# Side-chain preferences of a minibinder against the Ku domain of Actinosynnema mirum

A phenylalanine on a β-strand marks the binding site on the Ku domain of the non-homologous end joining protein Ku from Actinosynnema mirum. Around it lie a helix bearing both aliphatic and charged residues, and the N-terminal segment of the domain.

Target sequence: TVGLVSFPVRLTPVRQERGVRLHQVHRVDGGRVRHRRVCELCGEELEAADLARGHDSGAGVVLVEDEELAGLRALPSRAVEVVQFSPAGQVDPVLLGRAYYLEPEEPGTGSYSVLREVLERGGLVGIARVPLRGREVVAVVRPRGGVLVLQVLVWAEEVREPDFVV

Starting design, a 75-residue minibinder: PPEYLRIMRVLMAFALERGKERFYNFLKEIYDNPGLTPEEIIERLKRVAEEGLFSDDFERASLLILFVATEQALA

That phenylalanine, target F85, meets helices 1 and 4 of the binder. Every structure and effect described here is a computational prediction, judged at the interface and not measured. Each step applies one or more swaps to the working design, the best variant up to that point.

## 1. E3I/E71R

The complex bearing E3I/E71R is predicted to be far tighter than that of the starting design. In binder helix 1, E3 touches only target P87, whereas I3 also reaches F85 and L124, a nonpolar patch that plausibly suits a hydrocarbon better than a carboxylate. In helix 4, E71 has no lasting contact and R71 merely grazes target G3. The contacts point toward I3, but the two effects cannot be separated. Both swaps are carried forward.

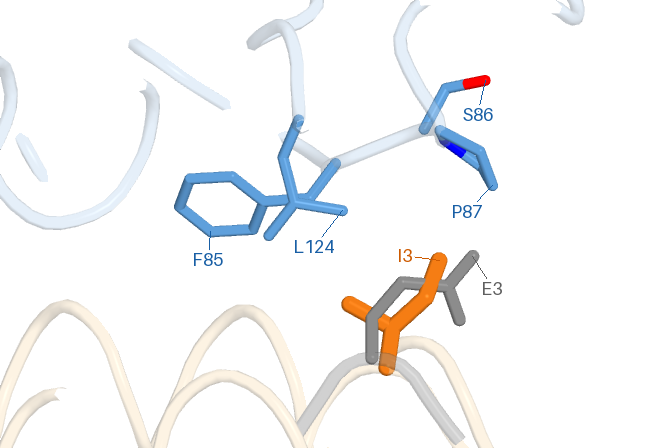
E3I beside target F85, S86, P87 and L124, with the old side chain in gray, the new one in orange and target residues in blue. These views use one predicted model apiece and draw its polar contacts as dashes; the discussion ignores those that don't recur across predictions.

## 2. A75Q

After A75Q, the predicted affinity is about the same. Neither alanine nor glutamine at the binder's C-terminus keeps contact with the target, and A75 stays.

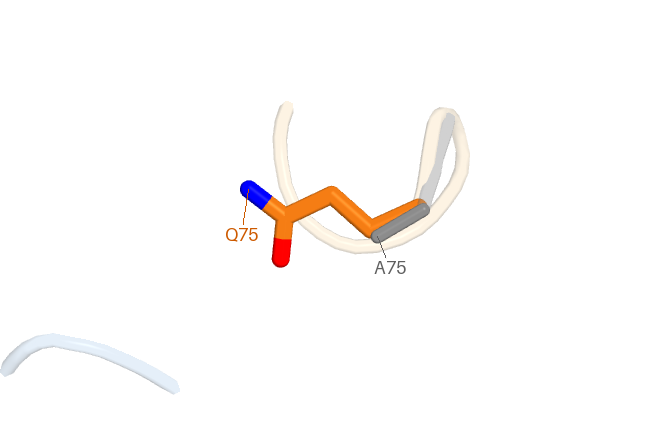
A75Q, with no target residue near enough to draw.

## 3. Y24L

Our model suggests that Y24L has little effect on recognition of the target. This position in binder helix 2 lies outside the interface with either side chain, and Y24 is retained.

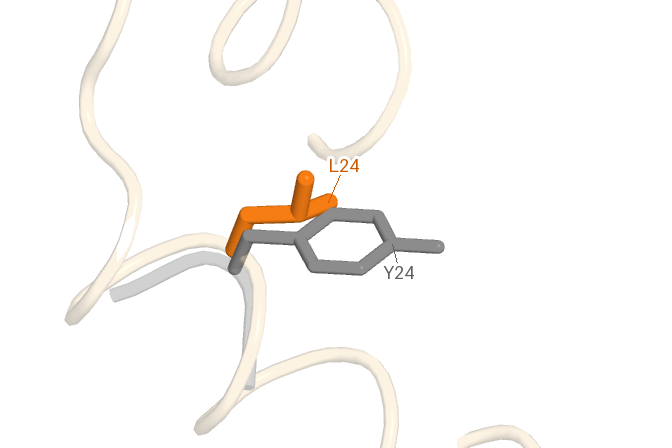
Y24L, with no target residue within drawing range.

## 4. F14A

With F14A, the modelled complex is tighter than with the working design. F14, in binder helix 1, rests against target E117 and R121, which alanine only brushes. Meanwhile, binder R18 gains a salt bridge to target E117. Removing the ring may give these charges room to pair, and A14 joins the working design.

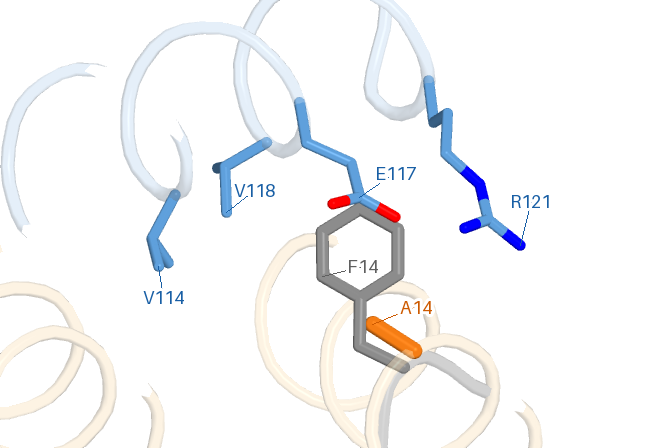
F14A with target V114, E117, V118 and R121.

## 5. A13E

A13E leaves the computed affinity essentially unchanged. A13, in binder helix 1, scarcely reaches target R121, while glutamate forms a salt bridge with it. Binder E17 already pairs with that arginine, so another acid may add little. The swap is dropped.

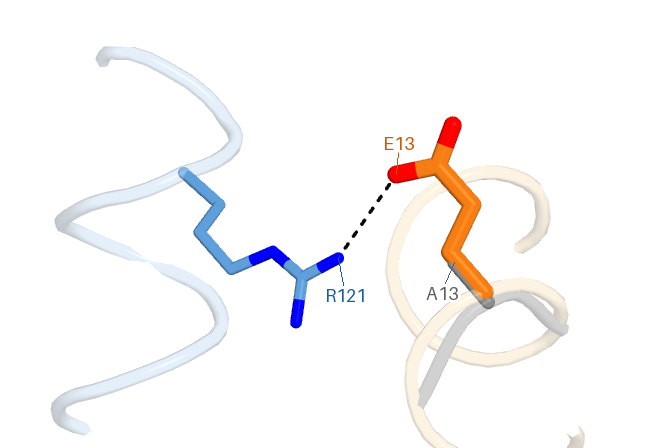
A13E beside target R121.

## 6. A14Y

Our model suggests that A14Y does not appreciably alter recognition. Tyrosine leans on target E117, and binder R18 loses its salt bridge, but binder E17 also loses its like-charge approach to E117. Elsewhere, target G3 exchanges contact with binder L64 for contacts with V68 and R71, including a hydrogen bond from R71. These changes may cancel, so small size alone cannot explain step 4. A14 stays.

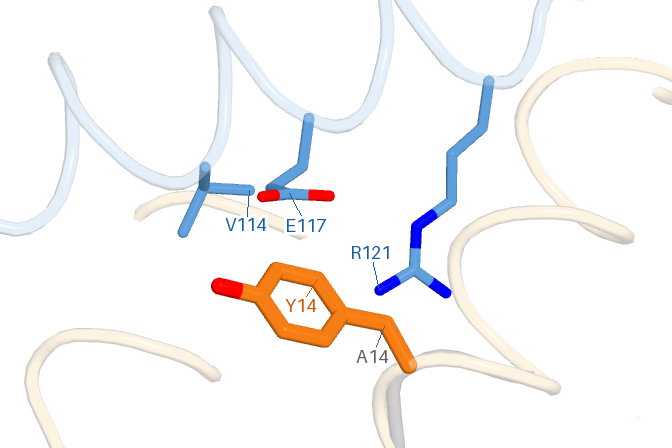
A14Y with target V114, E117 and R121.

## 7. I65L

The complex bearing I65L is predicted to be about as tight as that of the working design. From binder helix 4, both isomers nestle among target V5, F85, V114, L115 and V118, and binder I3 adds a contact with target S86. This hydrophobic patch seems to accept either branching pattern. I65 is kept.

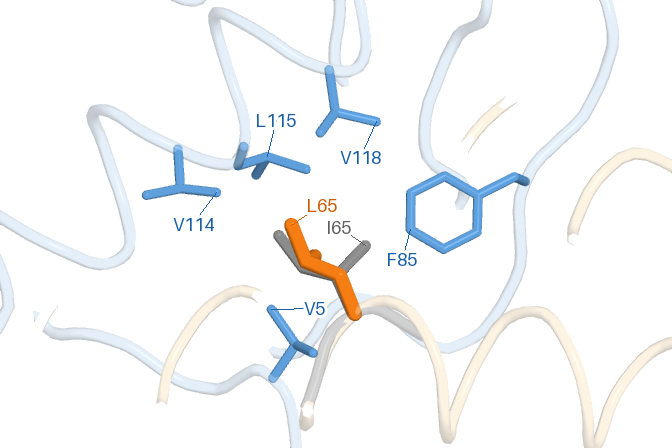
I65L among target V5, F85, V114, L115 and V118.

## 8. I3Y

After I3Y, the expected affinity is much the same. Tyrosine keeps contact with target F85 and P87 but gives up L124, and binder L64 parts from target G3. Covering F85 and P87 with nonpolar surface may be enough here. I3 remains.

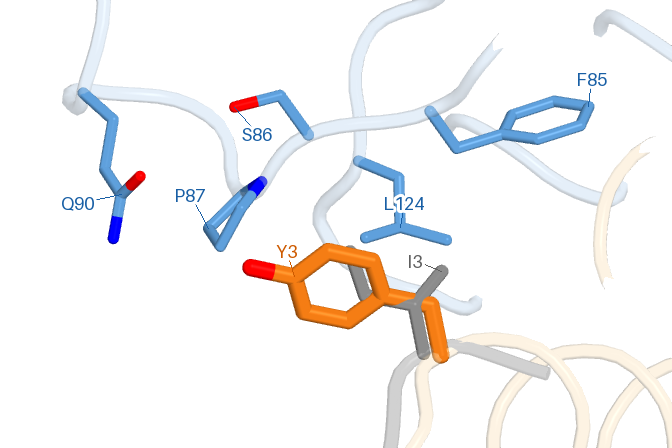
I3Y with target F85, S86, P87, Q90 and L124.

## 9. F67N/Q72H

Our model suggests that F67N/Q72H, both in binder helix 4, leaves recognition about level. N67 preserves the contact with target V2 and adds a hydrogen bond to the G3 backbone. H72 loses glutamine's packing and backbone hydrogen bond with target F85, bonding to Q84 instead. Binder I3 gains target S86, while binder I65 loses target V118. Gains may offset losses, although neither swap is tested alone. Neither is kept.

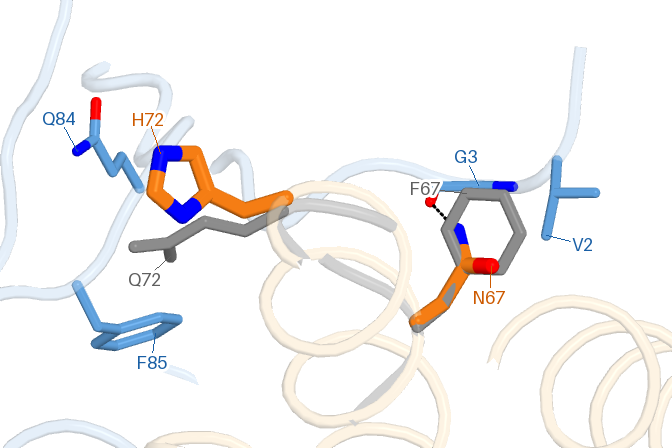
F67N/Q72H with target V2, G3, Q84 and F85.

## 10. R6S

With R6S, the modelled complex is likely no tighter or looser. R6, in binder helix 1, lies against target G122 and L124 and hydrogen-bonds to the G122 backbone. Serine loses all of this, while binder I3 picks up target S86. The contacts do not explain why the loss is tolerated. R6 stays.

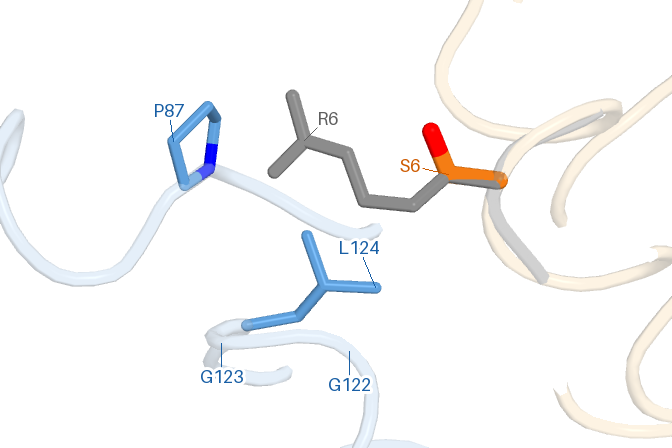
R6S with target P87, G122, G123 and L124.

## 11. Q72I

After Q72I, the predicted affinity is lower. Isoleucine still touches target Q84 but loses F85, and its side chain cannot replace the hydrogen bond to that backbone. Binder V10, A61 and I65 also lose target V118, S111 and F85, respectively. New contacts from binder L64 to target V5, and from binder R71 to the target V2 backbone, apparently do not compensate. Together with step 9, this suggests that the strand favors a hydrogen-bonding partner. Q72 is retained.

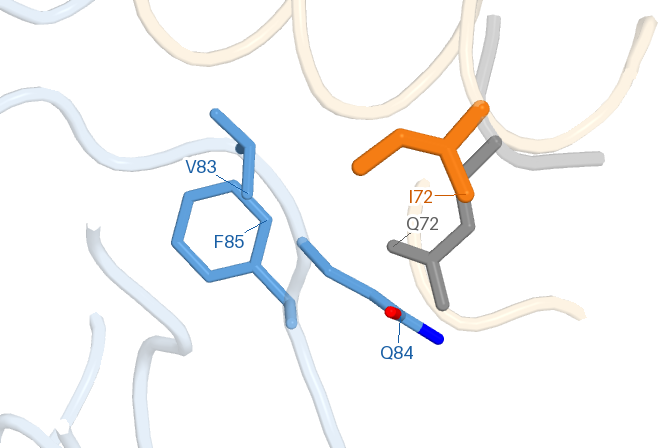
Q72I beside target V83, Q84 and F85.

## 12. L64N

Our model suggests that L64N enhances recognition of the target. Leucine, in binder helix 4, rests on target V2 and G3. Asparagine instead lies against target L4 and hydrogen-bonds to its backbone. An amide probably suits the accessible main chain here, since it can satisfy polar groups that leucine cannot. N64 enters the working design.

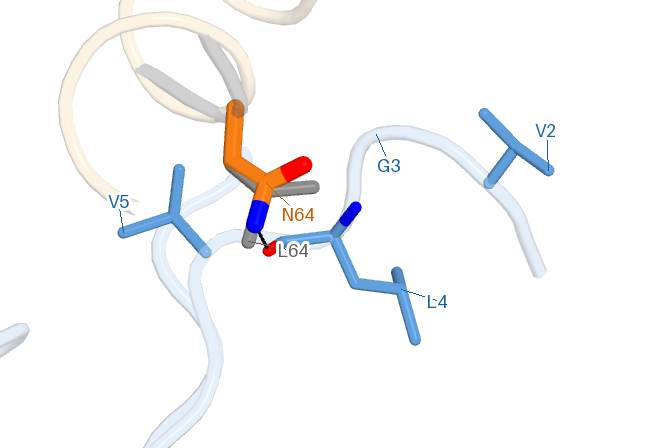
L64N with target V2, G3, L4 and V5.

## 13. N64F

The complex bearing N64F is predicted to be looser than that of the working design. The hydrogen bond to target L4 disappears, and the ring only skims T1 through V5. Binder V10 also loses target V118. Added bulk seems a poor substitute for the backbone bond, and N64 stays.

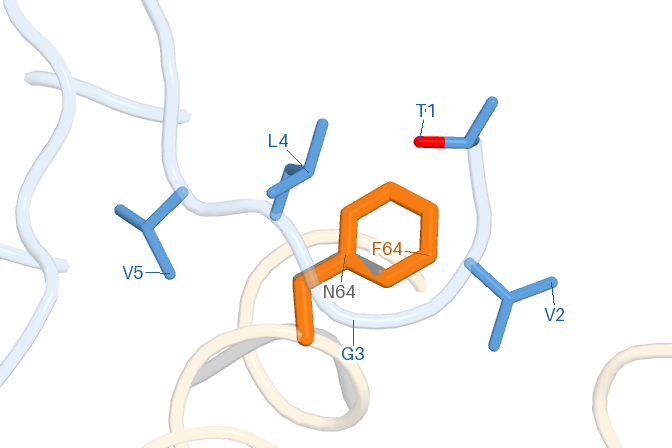
N64F along target T1 through V5.

## 14. A61E

After A61E, the computed affinity is about the same. In binder helix 4, glutamate keeps alanine's contacts with target S111 and V114 and adds a hydrogen bond to S111, while binder V10 loses target V118. That loss, or the cost of desolvating the charge, may cancel the gain. A61 is kept.

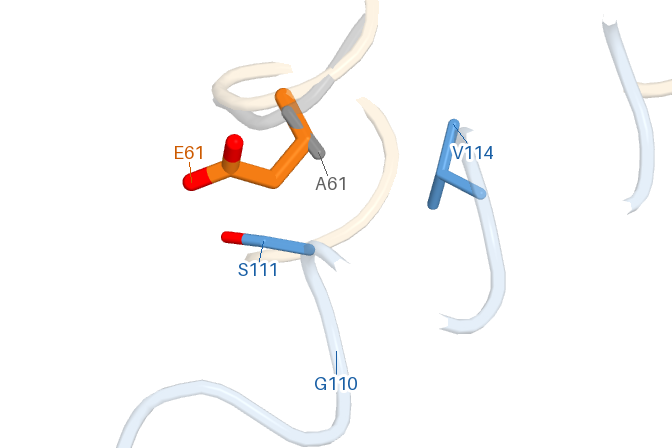
A61E with target G110, S111 and V114.

## 15. N64Y/Q72V

Our model suggests that N64Y/Q72V hinders recognition. Y64 only grazes target G3, L4 and V5, and V72 retains just Q84, so the hydrogen bonds to the L4 and F85 backbones are both lost. Binder V68 shifts from target V5 to L4, and binder R6 and V10 lose target L124 and V118, although binder R71 bonds to the target V2 backbone. The result agrees with steps 11 and 13 but cannot be divided between the swaps. Neither is adopted.

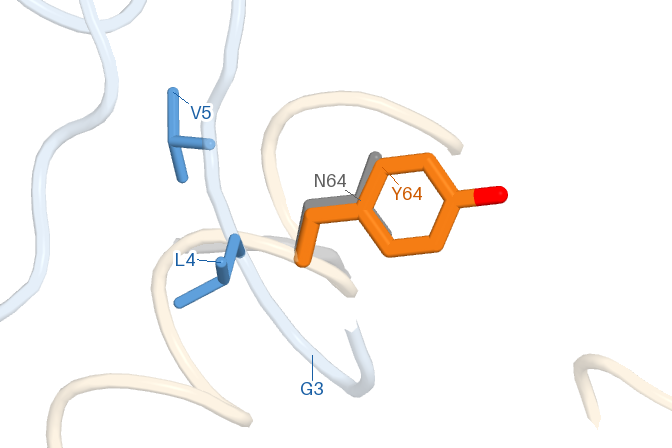
N64Y with target G3, L4 and V5.

## The final design and the target's preferences

The best design is that of step 12, which carries E3I/F14A/L64N/E71R. It is predicted to bind far more tightly than the start, with a confidently modelled interface.

Final sequence: PPIYLRIMRVLMAAALERGKERFYNFLKEIYDNPGLTPEEIIERLKRVAEEGLFSDDFERASLNILFVATRQALA

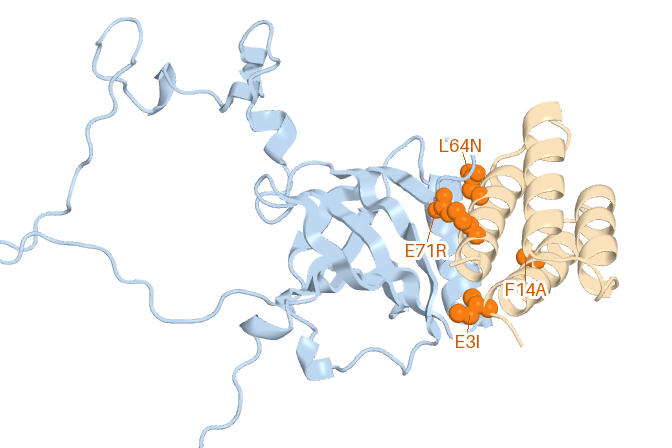
The whole final complex, with the target in pale blue, the binder in pale orange and side chains that differ from the start as orange spheres.

The predictions favor a hydrophobic center, in which binder I7, V10, L11, F58, I65, V68 and A69 cover the target surface around V5, F85, V114 and V118. Leucine serves equally well at binder position 65. Isoleucine or tyrosine at position 3 extends this cover over target F85 and P87, although the benefit of I3 is seen only together with R71.

At the rim, they favor amides that bond to the target's main chain: binder N64 with target L4, and binder Q72 with target F85. Binder E17 and R18 complement target R121 and E117. At nearby binder position 14, alanine is preferred to phenylalanine, with tyrosine about level with alanine.

Extra polar contacts from binder positions 13 and 61 bring no predicted gain, nor do the swaps outside the interface at 24 and 75. The predictions argue against replacing the amides with side chains that give up those backbone bonds for packing alone, such as leucine or phenylalanine at 64 and a branched aliphatic residue at 72.